User: The target is a surface-adhesin E family protein from Psychrobacter.

Target sequence: MKKLAILAVAGLMSVTASAKNWALISQTSKADFYIDLDSIDFSGRYPQAFIKYAYNQVRMPAADGIKFNEAVVLHQFDCKSRPMRLKSLSVLYKLNGVVAYHVSSPDDWIIYYLGTASEDITKFICSY

Starting nanobody, numbered sequentially: QVQLQESGGGLVQAGGSLRLSCAASGSTSRIINIDWDRQAPGKQRELVATILKNGITNYADSVKGRFTISRDNAKNTVYLQMNSLKPEDTAVYYCNAYSISSSGRVVRYWGQGTQVTVSS

Backbone model:
């Protein structure tokens, strides 16, 4: 279960306001996925970028009942591992553009599944 | 570190077609995407089309179905095929690219622009 976190809205809104160059990078039957081109950063050990998950339906996390149709995720990518993998450092959930809640606890590294948006995104970042 | 040169603009009658080219040179292997933007006099610059390195394309609603962005990787050139042109497509068209600098930060490069004029 993801923890409900109280987040400073001004800081997150500043990040999302500066991230005006969302480019579509993958699509599924359930969601469009955008990358914030201005957020891409290869200066650290793991490249990172903001990815926006735009769901075509309102969704709810199972335990807390908070509705959302958008998630802005700060991902890190491990381009050197084989297979390549990614993790989320934080997730900002939104409903119709309004912040619903924020998860600031990093997940573990995951290996993407073939034919998924995570594959498209990871291969895109790791092609550099 | 990246240079972009547009070409192919000109005067065309409404309903006509033009193909714009954006030739990229310099450190092209680190280009993330190439966009076409346009700016009409007195108006804000607007995104027209984008092509990512992985080939995914995006279009403004105003040009969907009429414009096609494509890339020839061997020539480091991106094209904008513009069909069914309307007077409201009149603008300076700019090629621009995001590229990863040597520091790992993303930097944006712009071409000089090419004029497209659509007469009624």
């Amino acid at each position: 279960m993801k923890k409900l976190a109280i987040l400073a809205v001004a800081g997150l809104m500043s990040v999302t306001a500066s991230a005006k160059n969302w480019a579509l990078i993958s699509q599924t039957s359930k969601a469009d996925f955008y990358i914030d081109l201005d957020s891409i950063d290869f200066s650290g050990r793991y490249p990172q970028a903001f990815i926006k998950y735009a769901y075509n339906q309102v969704r709810m996390p199972a335990a807390d009942g908070i509705k959302f149709n958008e998630a802005v995720v700060l991902h890190q990518f491990d381009c050197k591992s084989r297979p390549m993998r990614l993790k989320s450092l934080s997730v900002l959930y939104k409903l119709n553009g309004v912040v619903a809640y924020h998860v600031s606890s990093p997940d573990d590294w995951i290996i993407y599944y073939l034919g998924t948006a995570s594959e498209d995104i990871t291969k895109f970042i790791c092609s550099y | 570190q990246v240079q972009l040169q547009e070409s192919g603009g000109g005067l065309v009658q409404a309903g006509g077609s033009l193909r714009l080219s954006c030739a990229a040179s310099g450190s092209t292997s680190r280009i993330i995407n190439i966009d076409w933007d346009r700016q009409a006099p007195g108006k804000q610059r607007e995104l027209v089309a984008t092509i990512l390195k992985n080939g995914i394309t995006n279009y403004a609603d105003s040009v969907k179905g009429r414009f096609t962005i494509s890339r020839d990787n061997a020539k480091n050139t991106v094209y904008l095929q513009m069909n069914s042109l309307k007077p409201e497509d009149t603008a300076v068209y700019y090629c621009n690219a995001y590229s990863i600098s040597s520091s790992g930060r993303v930097v944006r490069y712009w071409g000089q622009g090419t004029q497209v004029t659509v007469s009624s």

Expert: All structures and binding effects discussed here are computed, with none measured.

User: What does tyrosine in place of the nanobody's Leu52 do?

Expert: It is predicted to weaken binding greatly. Leu52, in CDR2, rests against the target's Ile25 and Phe124, whereas the tyrosine variant has no reliable placement. A rigid ring with a polar tip may fit poorly between these nonpolar side chains.

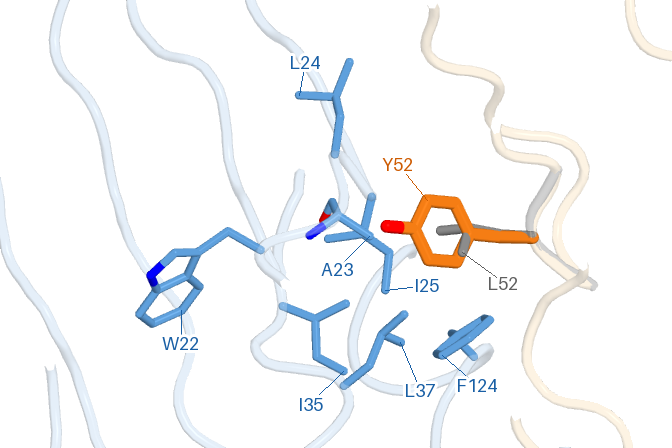
Tyrosine in place of Leu52, overlaid on the parent pose near target Ile25 and Phe124, with the old side chain gray, the new orange and target residues blue. These views use one predicted model apiece and draw its polar contacts as dashes; only those that persist from model to model count as bonds in the text.

User: And lysine in place of Leu52?

Expert: Predicted binding is much weaker here too, and the pose is uncertain. Lysine is flexible, but it would bring a charge to the target's greasy Ile25 and Phe124, which is probably costly.

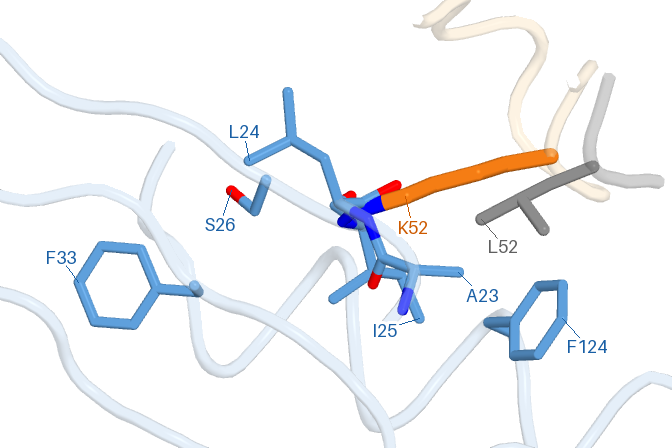
Lysine in place of Leu52, overlaid on the parent pose near target Ile25 and Phe124.

User: What about valine in place of Gly104, in CDR3?

Expert: The substitution is predicted to weaken binding sharply. Gly104 makes a backbone-to-backbone hydrogen bond with the target's Phe42, and with valine no dependable pose emerges. Glycine may permit a close approach or a backbone bend that a branched residue cannot.

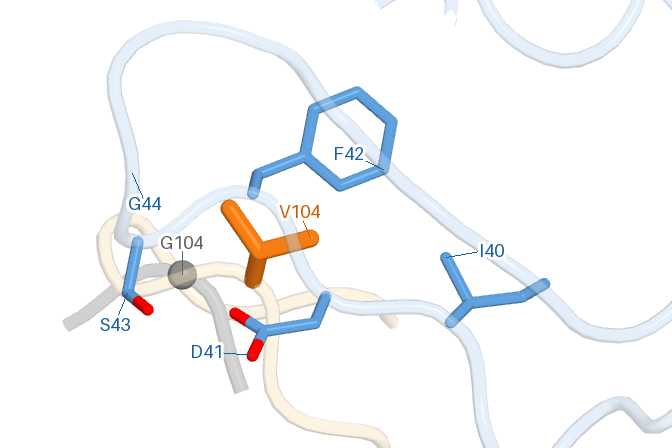
Valine in place of Gly104, overlaid on the parent pose beside target Asp41, Phe42 and Ser43.

User: How does methionine in place of Ile100 fare?

Expert: It is predicted to weaken binding. Ile100, in CDR3, lies against the target's aromatic Phe42 and Tyr128. Methionine is also nonpolar, yet leaves the pose in doubt, so shape may matter as well as greasiness.

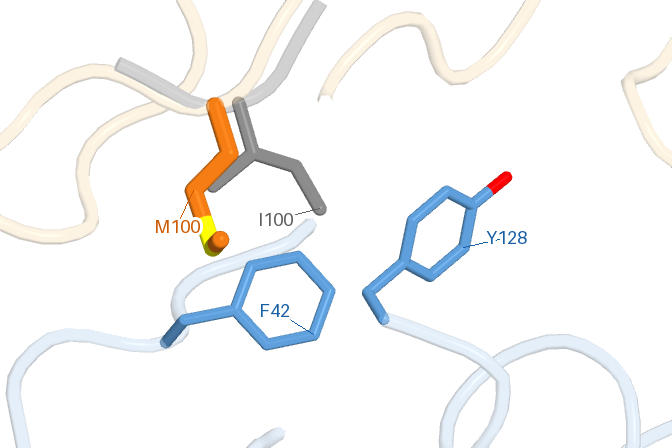
Methionine in place of Ile100, with target Phe42 and Tyr128.

User: Next is serine in place of Asn33, in CDR1.

Expert: This is predicted to strengthen binding, and the variant becomes the parent sequence. Both residues only graze the target's Leu37, but the nanobody's Leu52 now reaches Leu37, while its contact with Ile25 fades. The smaller serine perhaps lets the surfaces settle together differently.

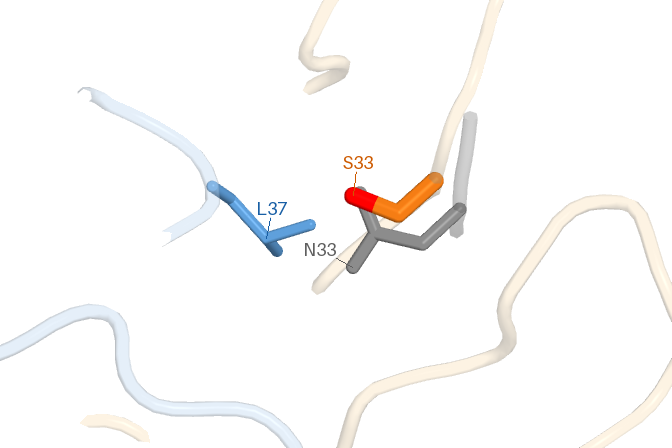
Serine in place of Asn33, with target Leu37.

User: What happens with proline in place of Gly104?

Expert: Binding is predicted to weaken severely, with no trustworthy pose. Proline restricts the backbone and has no amide hydrogen to donate, either of which could disrupt the pairing with the target's Phe42.

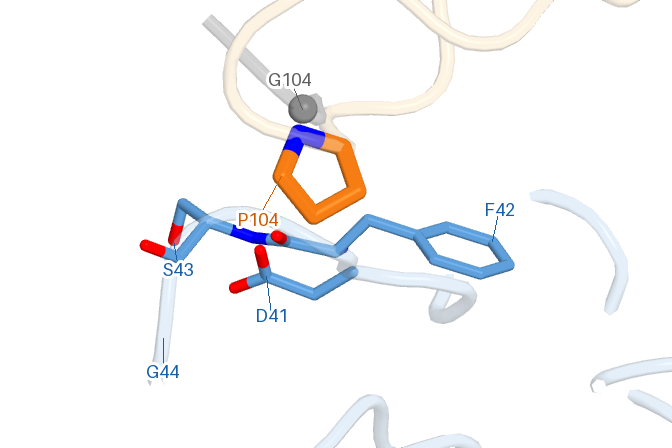
Proline in place of Gly104, overlaid on the parent pose beside target Asp41, Phe42 and Ser43.

User: Take two together: asparagine in place of Arg30 and leucine in place of Ile100.

Expert: The pair is predicted to weaken binding greatly. Position 30, in CDR1, has no consistent target contact either way. Leu100 still meets the target's Phe42 and Tyr128, but the nanobody shifts its position. Neither substitution can be blamed individually.

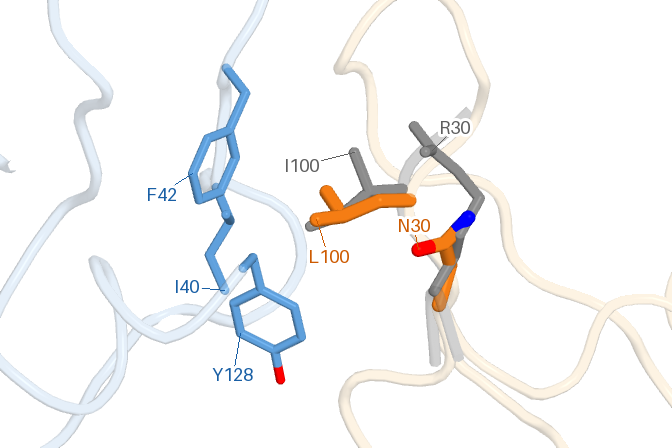
The variant with asparagine in place of Arg30 and leucine in place of Ile100, shown at target Ile40, Phe42 and Tyr128.

User: What of valine in place of Ile56, in CDR2?

Expert: Predicted binding stays about level, so the parent sequence stands. Valine keeps the contact with the target's Ile25, which the nanobody's Leu52 also regains. Isoleucine's extra carbon seems dispensable here.

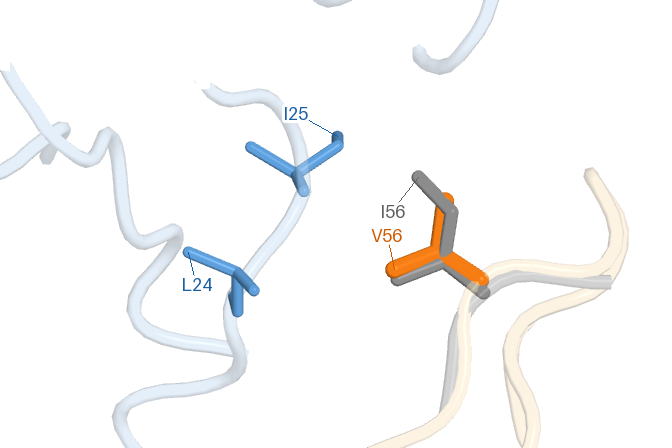
Valine in place of Ile56, with target Leu24 and Ile25.

User: And phenylalanine in place of Leu52?

Expert: A large weakening is predicted. In the parent sequence, Leu52 sits against the target's Leu37 and Phe124, while phenylalanine yields no convincing pose. Since this ring lacks tyrosine's hydroxyl, the site probably selects for size and shape besides nonpolar character.

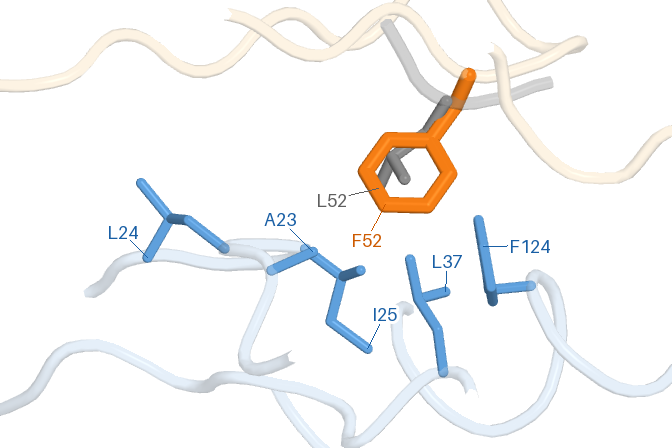
Phenylalanine in place of Leu52, near target Ile25, Leu37 and Phe124.

User: What does valine in place of Ser29 do?

Expert: It leaves predicted binding essentially unchanged and is not kept. Neither residue at this CDR1 position makes lasting contact with the target, so the added nonpolar surface apparently has no partner.

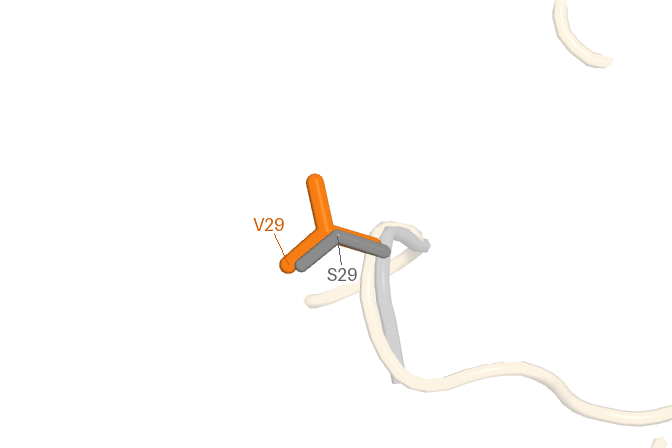
Valine in place of Ser29, with the parent overlaid on the new pose and no target residue close enough to draw.

User: How about threonine in place of Gly104?

Expert: Threonine is predicted to weaken binding. The nanobody adopts a different pose, in which residue 104 bonds to the backbone of the target's Leu24 instead of Phe42. Together with valine and proline, this suggests that the original arrangement depends on glycine's small size or flexibility.

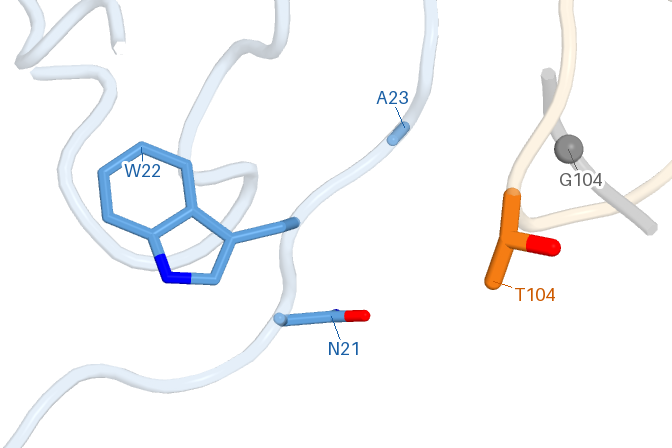
Threonine in place of Gly104, with the parent overlaid on the new pose near target Asn21, Trp22 and Ala23.

User: What follows from methionine in place of Arg108, in CDR3?

Expert: Binding is predicted to weaken greatly. Arg108 only brushes the target's Asn21 and Asp38, yet without it the pose becomes unreliable. Such light contacts hardly explain the loss, though a positive charge near Asp38 may help even at a distance.

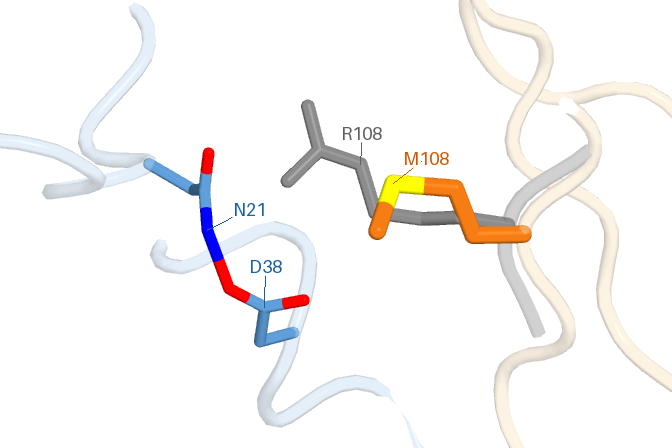
Methionine in place of Arg108, overlaid on the parent pose near target Asn21 and Asp38.

User: Consider threonine in place of Ile34 with arginine in place of Tyr98.

Expert: Together they are predicted to strengthen binding greatly, giving a new parent sequence. Tyr98, in CDR3, hydrogen bonds to the target's Asn21 and lies against Leu37 and Asp38. Arg98 gives up Asn21, keeps the other two contacts and forms a salt bridge with Asp38, as the nanobody's Arg108 now also does. Position 34, in CDR1, stays without a stable target contact. Charge pairing is a plausible cause, but this round cannot separate the two substitutions.

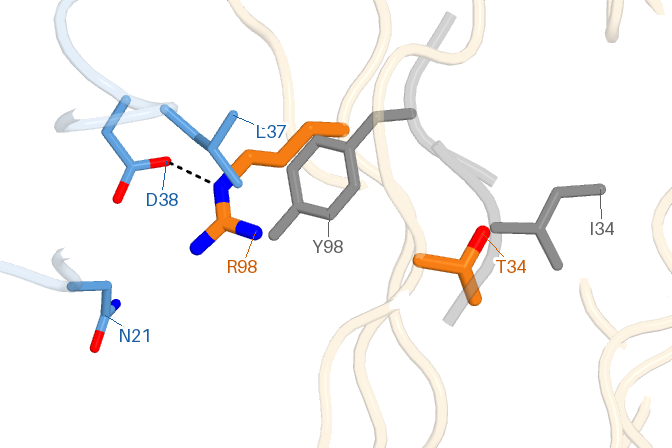
The variant with threonine in place of Ile34 and arginine in place of Tyr98, shown at target Asn21, Leu37 and Asp38.

User: What about asparagine in place of Ile56 with tyrosine in place of Arg98?

Expert: That combination is predicted to weaken binding sharply. Tyr98 recovers its hydrogen bond to the target's Asn21, but both salt bridges to Asp38 vanish. Asn56 trades nonpolar contact with the target's Ile25 for a hydrogen bond to its backbone. The result fits a role for Arg98, although Asn56 could share the blame.

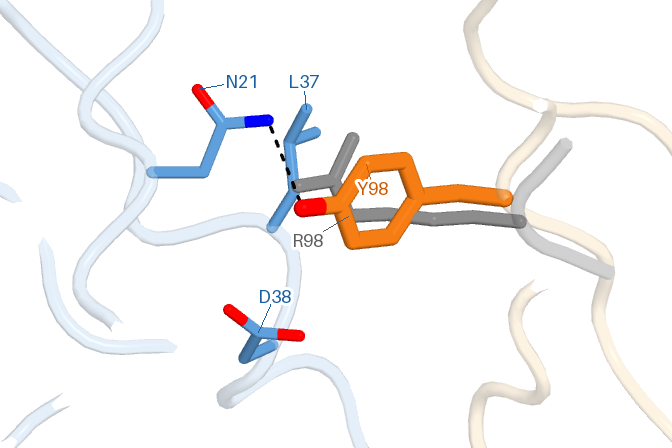
Tyrosine in place of Arg98, with target Asn21, Leu37 and Asp38.

User: And valine in place of Ile100 with glycine in place of Ser103?

Expert: Little change in binding is predicted, and neither is carried forward. In this parent sequence Ile100 contacts the target's Phe42; Val100 touches both Phe42 and Tyr128. Position 103, also in CDR3, only skims the target's Ser43 either way. Valine branches next to the backbone as isoleucine does, which may be why it is tolerated.

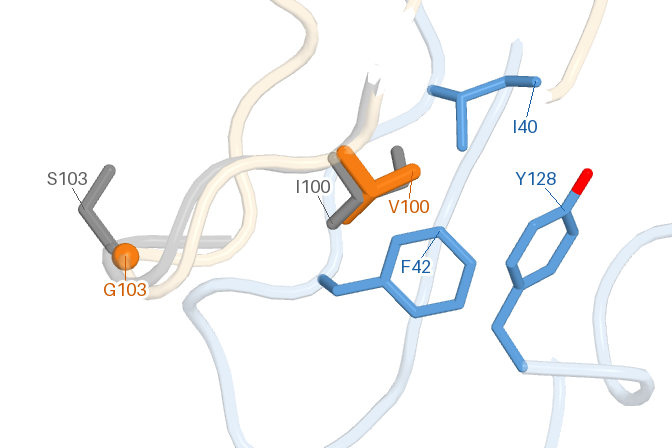
The variant with valine in place of Ile100 and glycine in place of Ser103, shown at target Ile40, Phe42 and Tyr128.

User: Which design comes out best overall?

Expert: The one carrying Ser33, Thr34 and Arg98. It is predicted to bind far more strongly than the starting nanobody, and its modelled interface is confident.

Final sequence: QVQLQESGGGLVQAGGSLRLSCAASGSTSRIISTDWDRQAPGKQRELVATILKNGITNYADSVKGRFTISRDNAKNTVYLQMNSLKPEDTAVYYCNARSISSSGRVVRYWGQGTQVTVSS

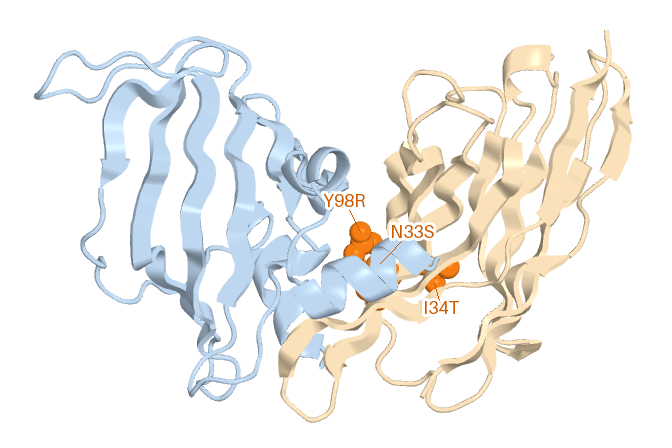
The final complex, with the target pale blue, the nanobody pale orange and side chains that differ from the start as orange spheres.

User: What does this target want from a binder?

Expert: The predictions favor positive charge at the target's Asp38, supplied by Arg98 and Arg108, and well-fitted aliphatic side chains on its nonpolar surface. That means leucine at nanobody position 52 against the target's Leu37 and Phe124, isoleucine or valine at 56 against Ile25, and isoleucine or probably valine at 100 against Phe42. They also favor glycine at 104, paired with the backbone of Phe42, and serine over asparagine at 33.

Further contacts are modelled but untested by substitution. The nanobody's Ile32 and Lys53 meet the target's Tyr128, Asn54 meets Phe124, Val106 meets Asp38 and Ile40, and Asn58 hydrogen bonds to the backbone of Leu24.

The predictions argue against aromatic rings or lysine at 52, methionine at 100 or 108, and valine, proline or threonine at 104.